The target is a bacterial protein containing a UDP-glucose/GDP-mannose dehydrogenase C-terminal domain. Its site is a patch of strands and loops that mixes hydrophobic and acidic side chains. The binder is a nanobody of 119 residues.

Target sequence: MPRHVIGLIQDGLNEYEKAIKGSKILIIGVAYKPDIDDIRESPALDIIGLLKRKGADVVYHDPYIPQLIVEETFEMECVIDLNGAVSDADCVVIVTNHSNYDYEAILAASKCIVDTRNALGQLGRNNPKVFRL

Starting nanobody: EVQLQESGGGLVQAGGSLRLSCAASGRTDSIYSMGWFRQAPGKEREFVAEIYLSRGTTYYADSVKGRFTISRDNAKNTVYLQMNSLKPEDTAVYYCAALAFIGPAEIYWGQGTQVTVSS

Modelled complex:
């Protein structure tokens, strides 16, 4: 599943002639399940690790996870400015579909967006910015 | 709850400096980062700077890099924004913000302090 998500990120960035290396990538949701504060076995950890090794500039937001460490190497903290991070990202990646996000606003401000949970639902249908599954 | 009190705003000539302060009170143990946003007349509020309180990692908007420095004093639950080489474009109300995890993450805002840079 994480490798599949990396492929979707590459597809999204390719539409803008960008490589993963040097791209700004925002991970939205890192908890294992929606609306909980448990990160154990979250696919977000593997996705972040792969992206960091490919040289991406990765940041995240999660309303339940204030900080995290990937592979005891990549220490990260939840960004304060979600809206600014969405606008700045070359690719936004939804990994955990927490119910307290404003997905319409996130989609509108995104350059391209990878949706791994169908969090966008009907908002993501027939939208050229959206890459899913 | 978290309360934030800004100070240090004012009027300054272009090329000058100001130092803003923001003191946090209330549930300060729940605060993971603090920062500054600003809002110029007729514009939306925009990010300026953030500091993570545990490790001191800092982030800046491109428009202020090299001119502004955010710092912290964890013993006083206070962050500072040193603003150097000020330009008329920096004129705005500056808001302190804190990201706290009491339940789900929430941003707490100060009342704002006016910074005016005259040409």
């Amino acid at each position: 599943m994480p490798r599949h998500v990396i492929g979707l990120i590459q597809d999204g960035l390719n539409e803008y002639e960008k490589a993963i290396k040097g791209s700004k990538i925002l991970i939205i949701g890192v908890a294992y399940k929606p609306d909980i504060d448990d990160i154990r076995e979250s696919p977000a950890l593997d996705i972040i690790g792969l992206l960091k090794r490919k040289g991406a500039d990765v940041v995240y937001h999660d309303p339940y996870i204030p900080q995290l460490i990937v592979e005891e190497t990549f220490e990260m903290e939840c960004v304060i400015d979600l809206n600014g991070a969405v606008s700045d990202a070359d690719c936004v990646v939804i990994v955990t579909n927490h119910s307290n996000y404003d997905y319409e606003a996130i989609l509108a401000a995104s350059k391209c967006i990878v949706d791994t949970r169908n969090a966008l639902g009907q908002l993501g249908r027939n939208n050229p910015k959206v890459f899913r599954l | 709850e978290v309360q934030l009190q800004e100070s240090g705003g004012g009027l300054v000539q272009a090329g000058g400096s100001l130092r803003l302060s923001c003191a946090a009170s209330g549930r300060t143990d729940s605060i993971y980062s603090m920062g500054w946003f600003r809002q110029a007349p007729g514009k939306e509020r925009e990010f300026v700077a953030e500091i993570y309180l545990s490790r001191g990692t800092t982030y800046y908007a491109d428009s202020v890099k090299g001119r502004f420095t955010i710092s912290r004093d964890n013993a006083k639950n206070t962050v500072y924004l040193q603003m150097n080489s000020l330009k008329p474009e920096d004129t705005a109300v500056y808001y302190c913000a804190a990201l706290a995890f009491i339940g789900p993450a929430e941003i707490y805002w100060g009342q704002g302090t006016q910074v005016t840079v005259s040409s």

The site comprises target residues D62 to Q67, E75 to D81, and N100. Residues are numbered sequentially along each chain, not by an antibody scheme. All structures here are computer models, and all outcomes are predictions drawn from them rather than measurements. Each trial mutates the running best, initially the starting nanobody, and is compared with it.

## Trial 1: position 54

Q: S54 in the binder's CDR2 only grazes target Q67. What follows from S to R at position 54?

A: The mutation is predicted to improve binding and enters the running best. R54 also just brushes Q67, so the contacts do not explain the gain. A positive charge may suit the nearby acidic residues.

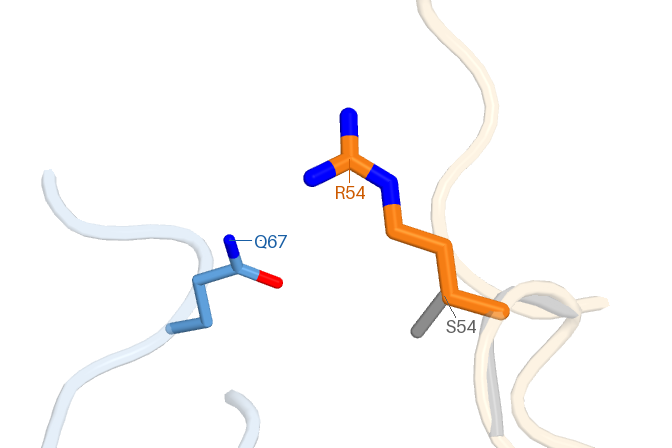
S to R at position 54 beside target Q67, with the old side chain gray, the new one orange and target residues blue. Each close-up shows one of several predicted models, with close polar atoms joined by dashes; the text goes by what most predictions agree on, which may be fewer bonds.

## Trial 2: positions 50 and 97

Q: Binder E50 in CDR2 rests against target I80 and hydrogen-bonds to its backbone, while A97 in CDR3 hardly reaches I80. How do E to D at position 50 and A to V at position 97 fare together?

A: Predicted affinity is lower, and the pair is dropped. Both new residues contact I80, but the hydrogen bond disappears, as does the contact between binder F37 and I80. Aspartate may be too short, or valine may crowd its neighbors.

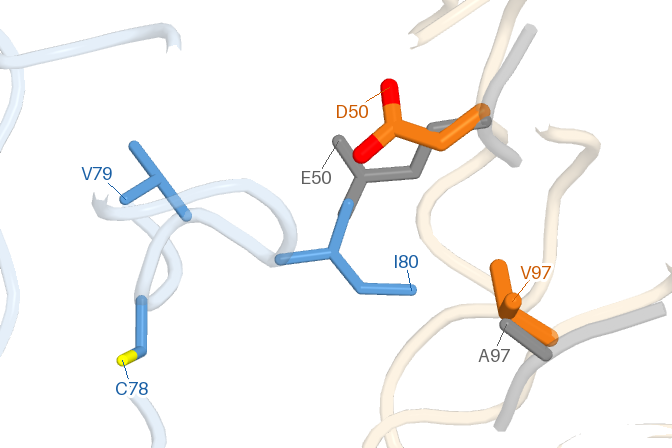
E to D at position 50 and A to V at position 97, with target C78, V79 and I80.

## Trial 3: positions 52 and 101

Q: In the running best, CDR2's Y52 lies against target E77, and CDR3's F101 covers target P63 through P66 and C78. What comes of Y to F at position 52 with F to Y at position 101?

A: The pair is predicted to be tolerated, with essentially no change, so the running best stays. F52 adds contacts with target C78 and V79, and Y101 keeps the old contacts while hydrogen-bonding to the D62 backbone. Binder E50 reaches V79, and R54 gains a hydrogen bond to Q67 and a salt bridge with E75. More contacts need not raise predicted affinity.

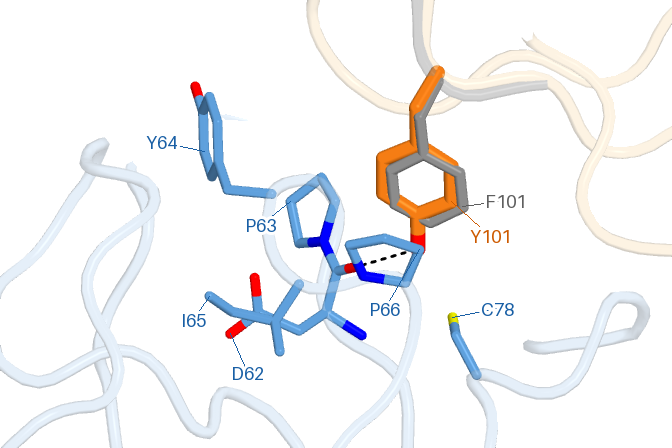
F to Y at position 101, with target D62 through P66 and C78.

## Trial 4: positions 99 and 107

Q: In CDR3, binder L99 contacts target C78 and I80, and binder I107 also contacts I80. What about L to W at position 99 with I to L at position 107?

A: This is predicted to be severely damaging and is discarded. The model cannot place the binder reliably, so no new contacts can be read. Tryptophan may be too bulky here, though the altered branching at 107 could contribute.

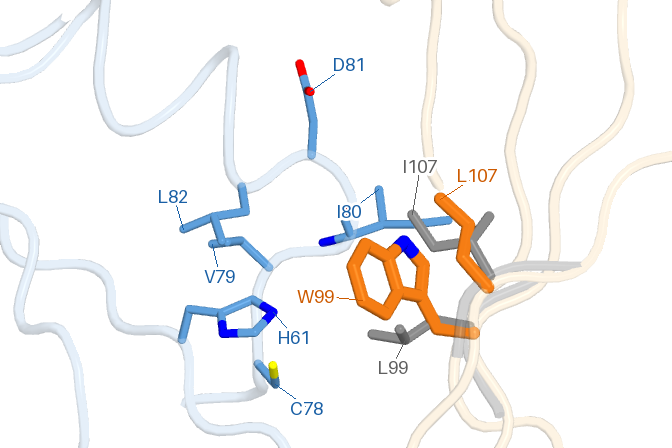
L to W at position 99 and I to L at position 107, overlaid on the earlier design's pose near target C78 through L82.

## Trial 5: position 104

Q: Binder P104 in CDR3 sits against target Y64. What does P to W at position 104 do?

A: It is computed to be unfavorable and is not kept. W104 still meets Y64, and binder R54 gains a hydrogen bond to Q67, so the contacts leave the decline unexplained. Proline's rigidity may help shape the loop.

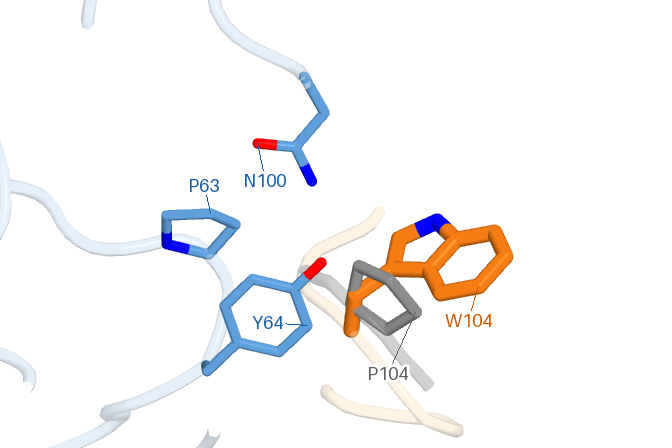
P to W at position 104, with target P63, Y64 and N100.

## Trial 6: positions 97 and 107

Q: Binder A97 skims target I80, and I107 lies against it. How do A to G at position 97 and I to R at position 107 perform?

A: The calculation strongly disfavors them, and the running best stands. No dependable binding arrangement emerges. A charge beside hydrophobic I80 may be costly, and glycine may loosen the base of CDR3.

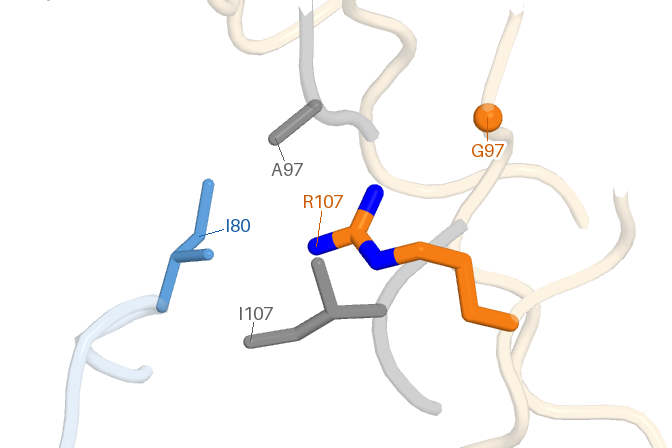
A to G at position 97 and I to R at position 107, with target I80.

## Trial 7: positions 50 and 99

Q: Binder E50 hydrogen-bonds to the target's I80 backbone, and L99 touches C78 and I80. What results from E to L at position 50 with L to T at position 99?

A: Predicted affinity is far lower, and neither is retained. The binder's placement becomes uncertain. Leucine cannot make glutamate's hydrogen bond, and threonine offers less hydrophobic surface than leucine, so either could be responsible.

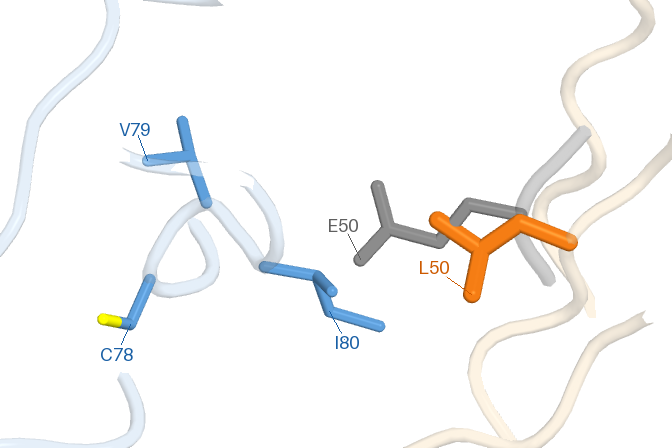
E to L at position 50, with target C78, V79 and I80.

## Trial 8: position 50

Q: What happens with E to L at position 50 alone, replacing the binder's hydrogen-bond partner for target I80?

A: It is predicted to impair binding, though less than the previous pair, and is set aside. L50 touches I80 without the hydrogen bond, and binder F47 loses contact with target D81. Both replacements at 50 lose that bond, suggesting it matters. The comparison also implies that threonine at 99 added harm in trial 7.

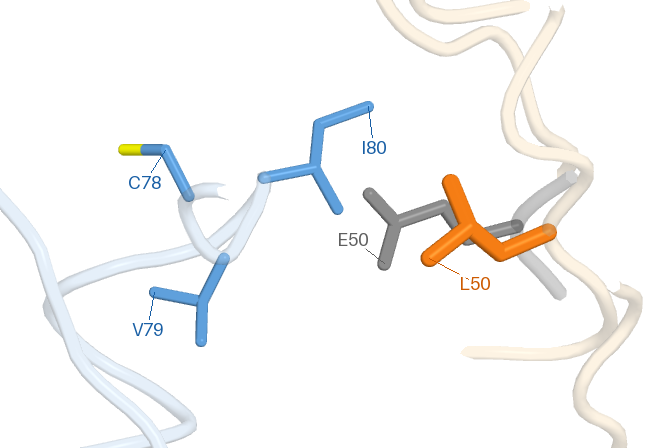
E to L at position 50, with target C78 through I80.

## Trial 9: position 101

Q: Binder F101 spans target P63 through P66 and C78. What is the effect of F to M at position 101?

A: The mutation is computed to be highly unfavorable and is dropped. The modeled complex is too uncertain to interpret. Methionine is hydrophobic but probably cannot replace the broad, flat ring that phenylalanine and tyrosine share.

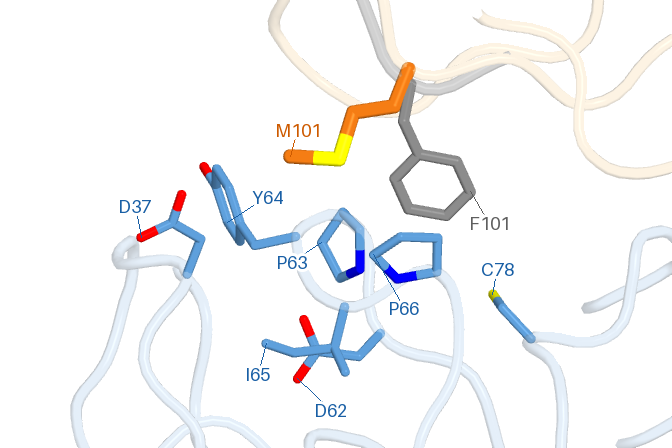
F to M at position 101, overlaid on the earlier design's pose with target D62 through P66 and C78.

## Trial 10: positions 54 and 99

Q: Binder R54 brushes target Q67, and L99 contacts C78 and I80. How do R to K at position 54 and L to F at position 99 fare?

A: They are predicted to impair binding greatly, leaving the running best unchanged. The model finds no convincing fit. Lysine preserves the charge, so suspicion falls on the ring at 99, although that mutation is not isolated.

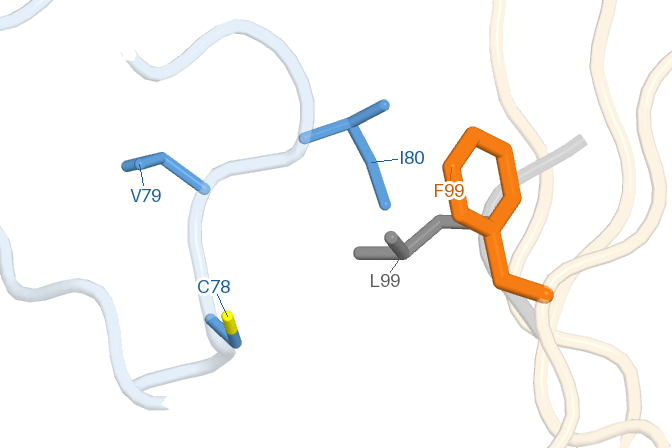
L to F at position 99, with target C78, V79 and I80.

## Trial 11: positions 34 and 107

Q: Binder M34 in CDR1 has no consistent target contact, while I107 touches target I80. What follows from M to Y at position 34 with I to V at position 107?

A: The pair is predicted to be advantageous, and both join the running best. Y34 lightly touches I80, and V107 maintains its contact there. Binder R54 now lies against Q67, hydrogen-bonds to it and forms a salt bridge with E75. The binder may settle differently around I80, but neither mutation can be credited alone.

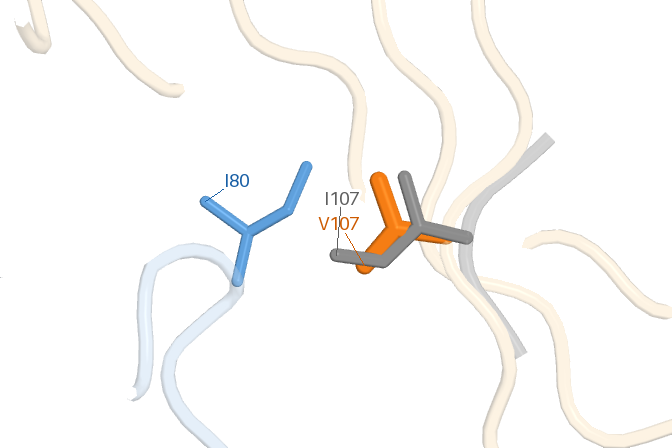
I to V at position 107, with target I80.

## Trial 12: position 32

Q: Binder Y32 in CDR1 leans on target P66. What does Y to G at position 32 bring?

A: Predicted affinity falls sharply, and the mutation is discarded. No trustworthy placement remains. Glycine leaves no side chain to meet P66 and may make CDR1 too flexible.

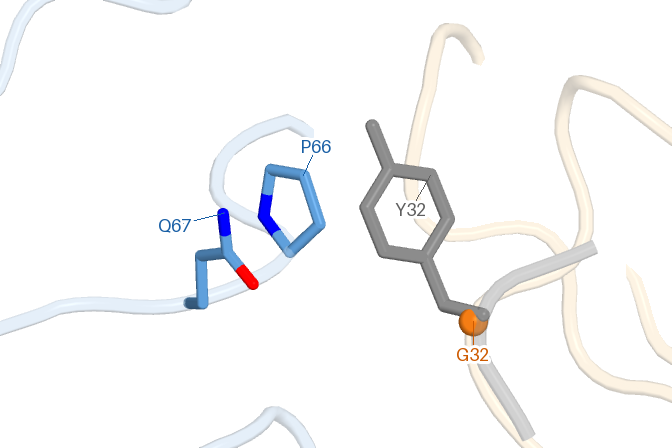
Y to G at position 32, overlaid on the earlier design's pose with target P66 and Q67.

## Trial 13: positions 101 and 105

Q: Binder F101 covers target P63 through P66 and C78. A105, also in CDR3, touches P63 and shares a backbone-to-backbone hydrogen bond with it. What of F to I at position 101 with A to L at position 105?

A: The pair is heavily disfavored by the calculation and is not kept. The binder's position is unresolved. Losing the ring may suffice, as in trial 9, though leucine could also crowd P63.

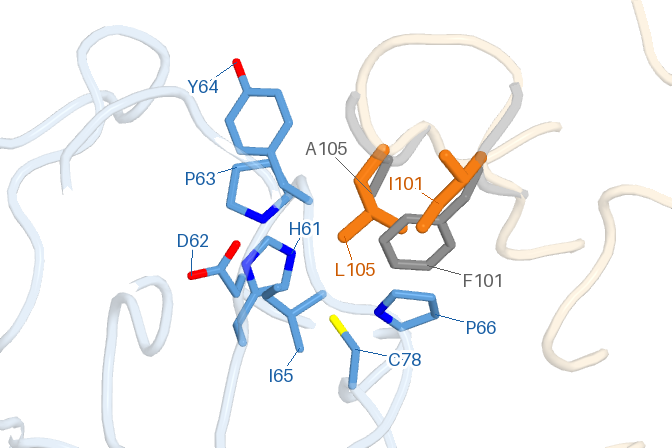
F to I at position 101 and A to L at position 105, overlaid on the earlier design's pose with target H61 through P66 and C78.

## Trial 14: positions 32 and 52

Q: Binder Y32 contacts target P66, and Y52 contacts E77. How do Y to N at position 32 and Y to F at position 52 perform?

A: Predicted affinity is higher, and both enter the running best. N32 keeps contact with P66 and hydrogen-bonds to its backbone, while F52 reaches C78 as well as E77. Position 32 apparently needs no ring if a side chain still engages P66. F52 also appeared in the neutral trial 3, which hints at N32 as the source of the gain without establishing it.

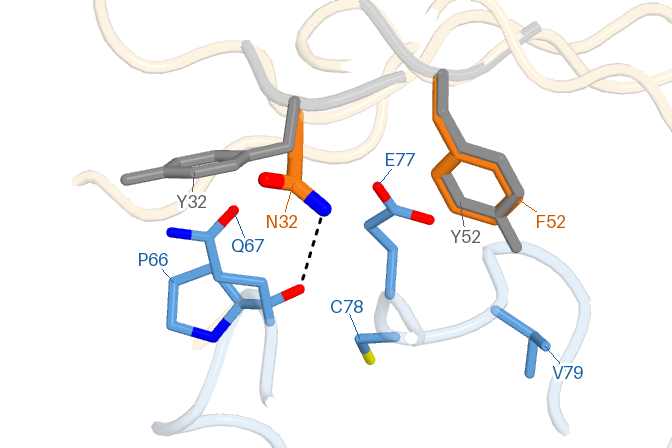
Y to N at position 32 and Y to F at position 52, with target P66, Q67 and E77 through V79.

## Trial 15: position 105

Q: Binder A105 touches target P63, and their backbones are hydrogen-bonded. What does A to P at position 105 do?

A: It is predicted to be very damaging and is dropped. The model gives no reliable complex. Proline lacks the amide hydrogen that alanine probably donates to P63, and it may also distort the loop.

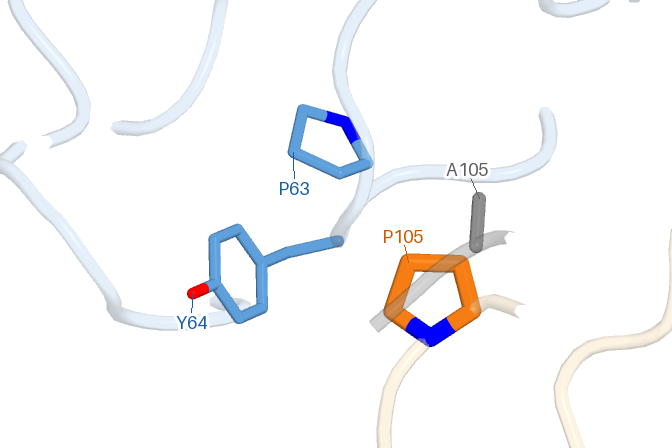
A to P at position 105, with target P63 and Y64.

## The resulting design

The overall best comes from trial 14 and carries N32, Y34, F52, R54 and V107. Its predicted binding is far better than the start's, and its interface is modeled with confidence.

Final sequence: EVQLQESGGGLVQAGGSLRLSCAASGRTDSINSYGWFRQAPGKEREFVAEIFLRRGTTYYADSVKGRFTISRDNAKNTVYLQMNSLKPEDTAVYYCAALAFIGPAEVYWGQGTQVTVSS

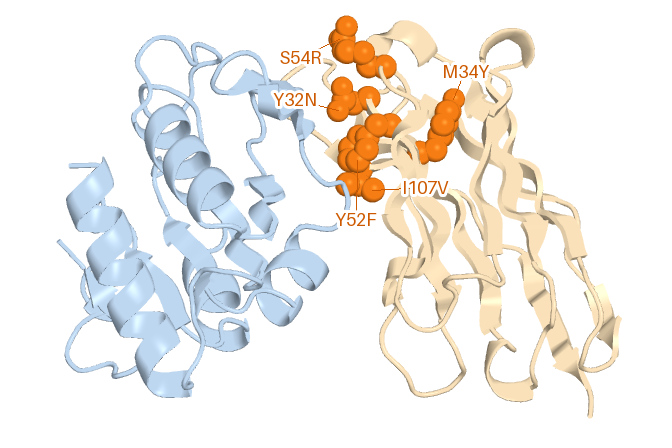
The whole final complex, with the target pale blue, the binder pale orange and side chains that differ from the start as orange spheres.

## What the predictions favor

Along the target's P63 to P66 stretch, the predictions favor an aromatic ring at binder position 101, proline at 104, and alanine at 105 with its backbone hydrogen bond. Position 32 suits a side chain that engages P66, such as asparagine.

Around target C78 to D81, they favor modest aliphatic residues, L99 and V107, alongside E50 hydrogen-bonding to the I80 backbone and framework F37 and F47 meeting D81. Toward Q67, E75 and E77, they favor R54 and the salt-bridging R55, with an aromatic residue at 52.

The calculations argue against glycine at 32, shortening E50 or making it hydrophobic, a nonaromatic residue at 101, tryptophan at 104 and proline at 105. Replacing L99, or putting a charge at 107 or bulk at 105, also looks risky, though that evidence comes only from paired mutations.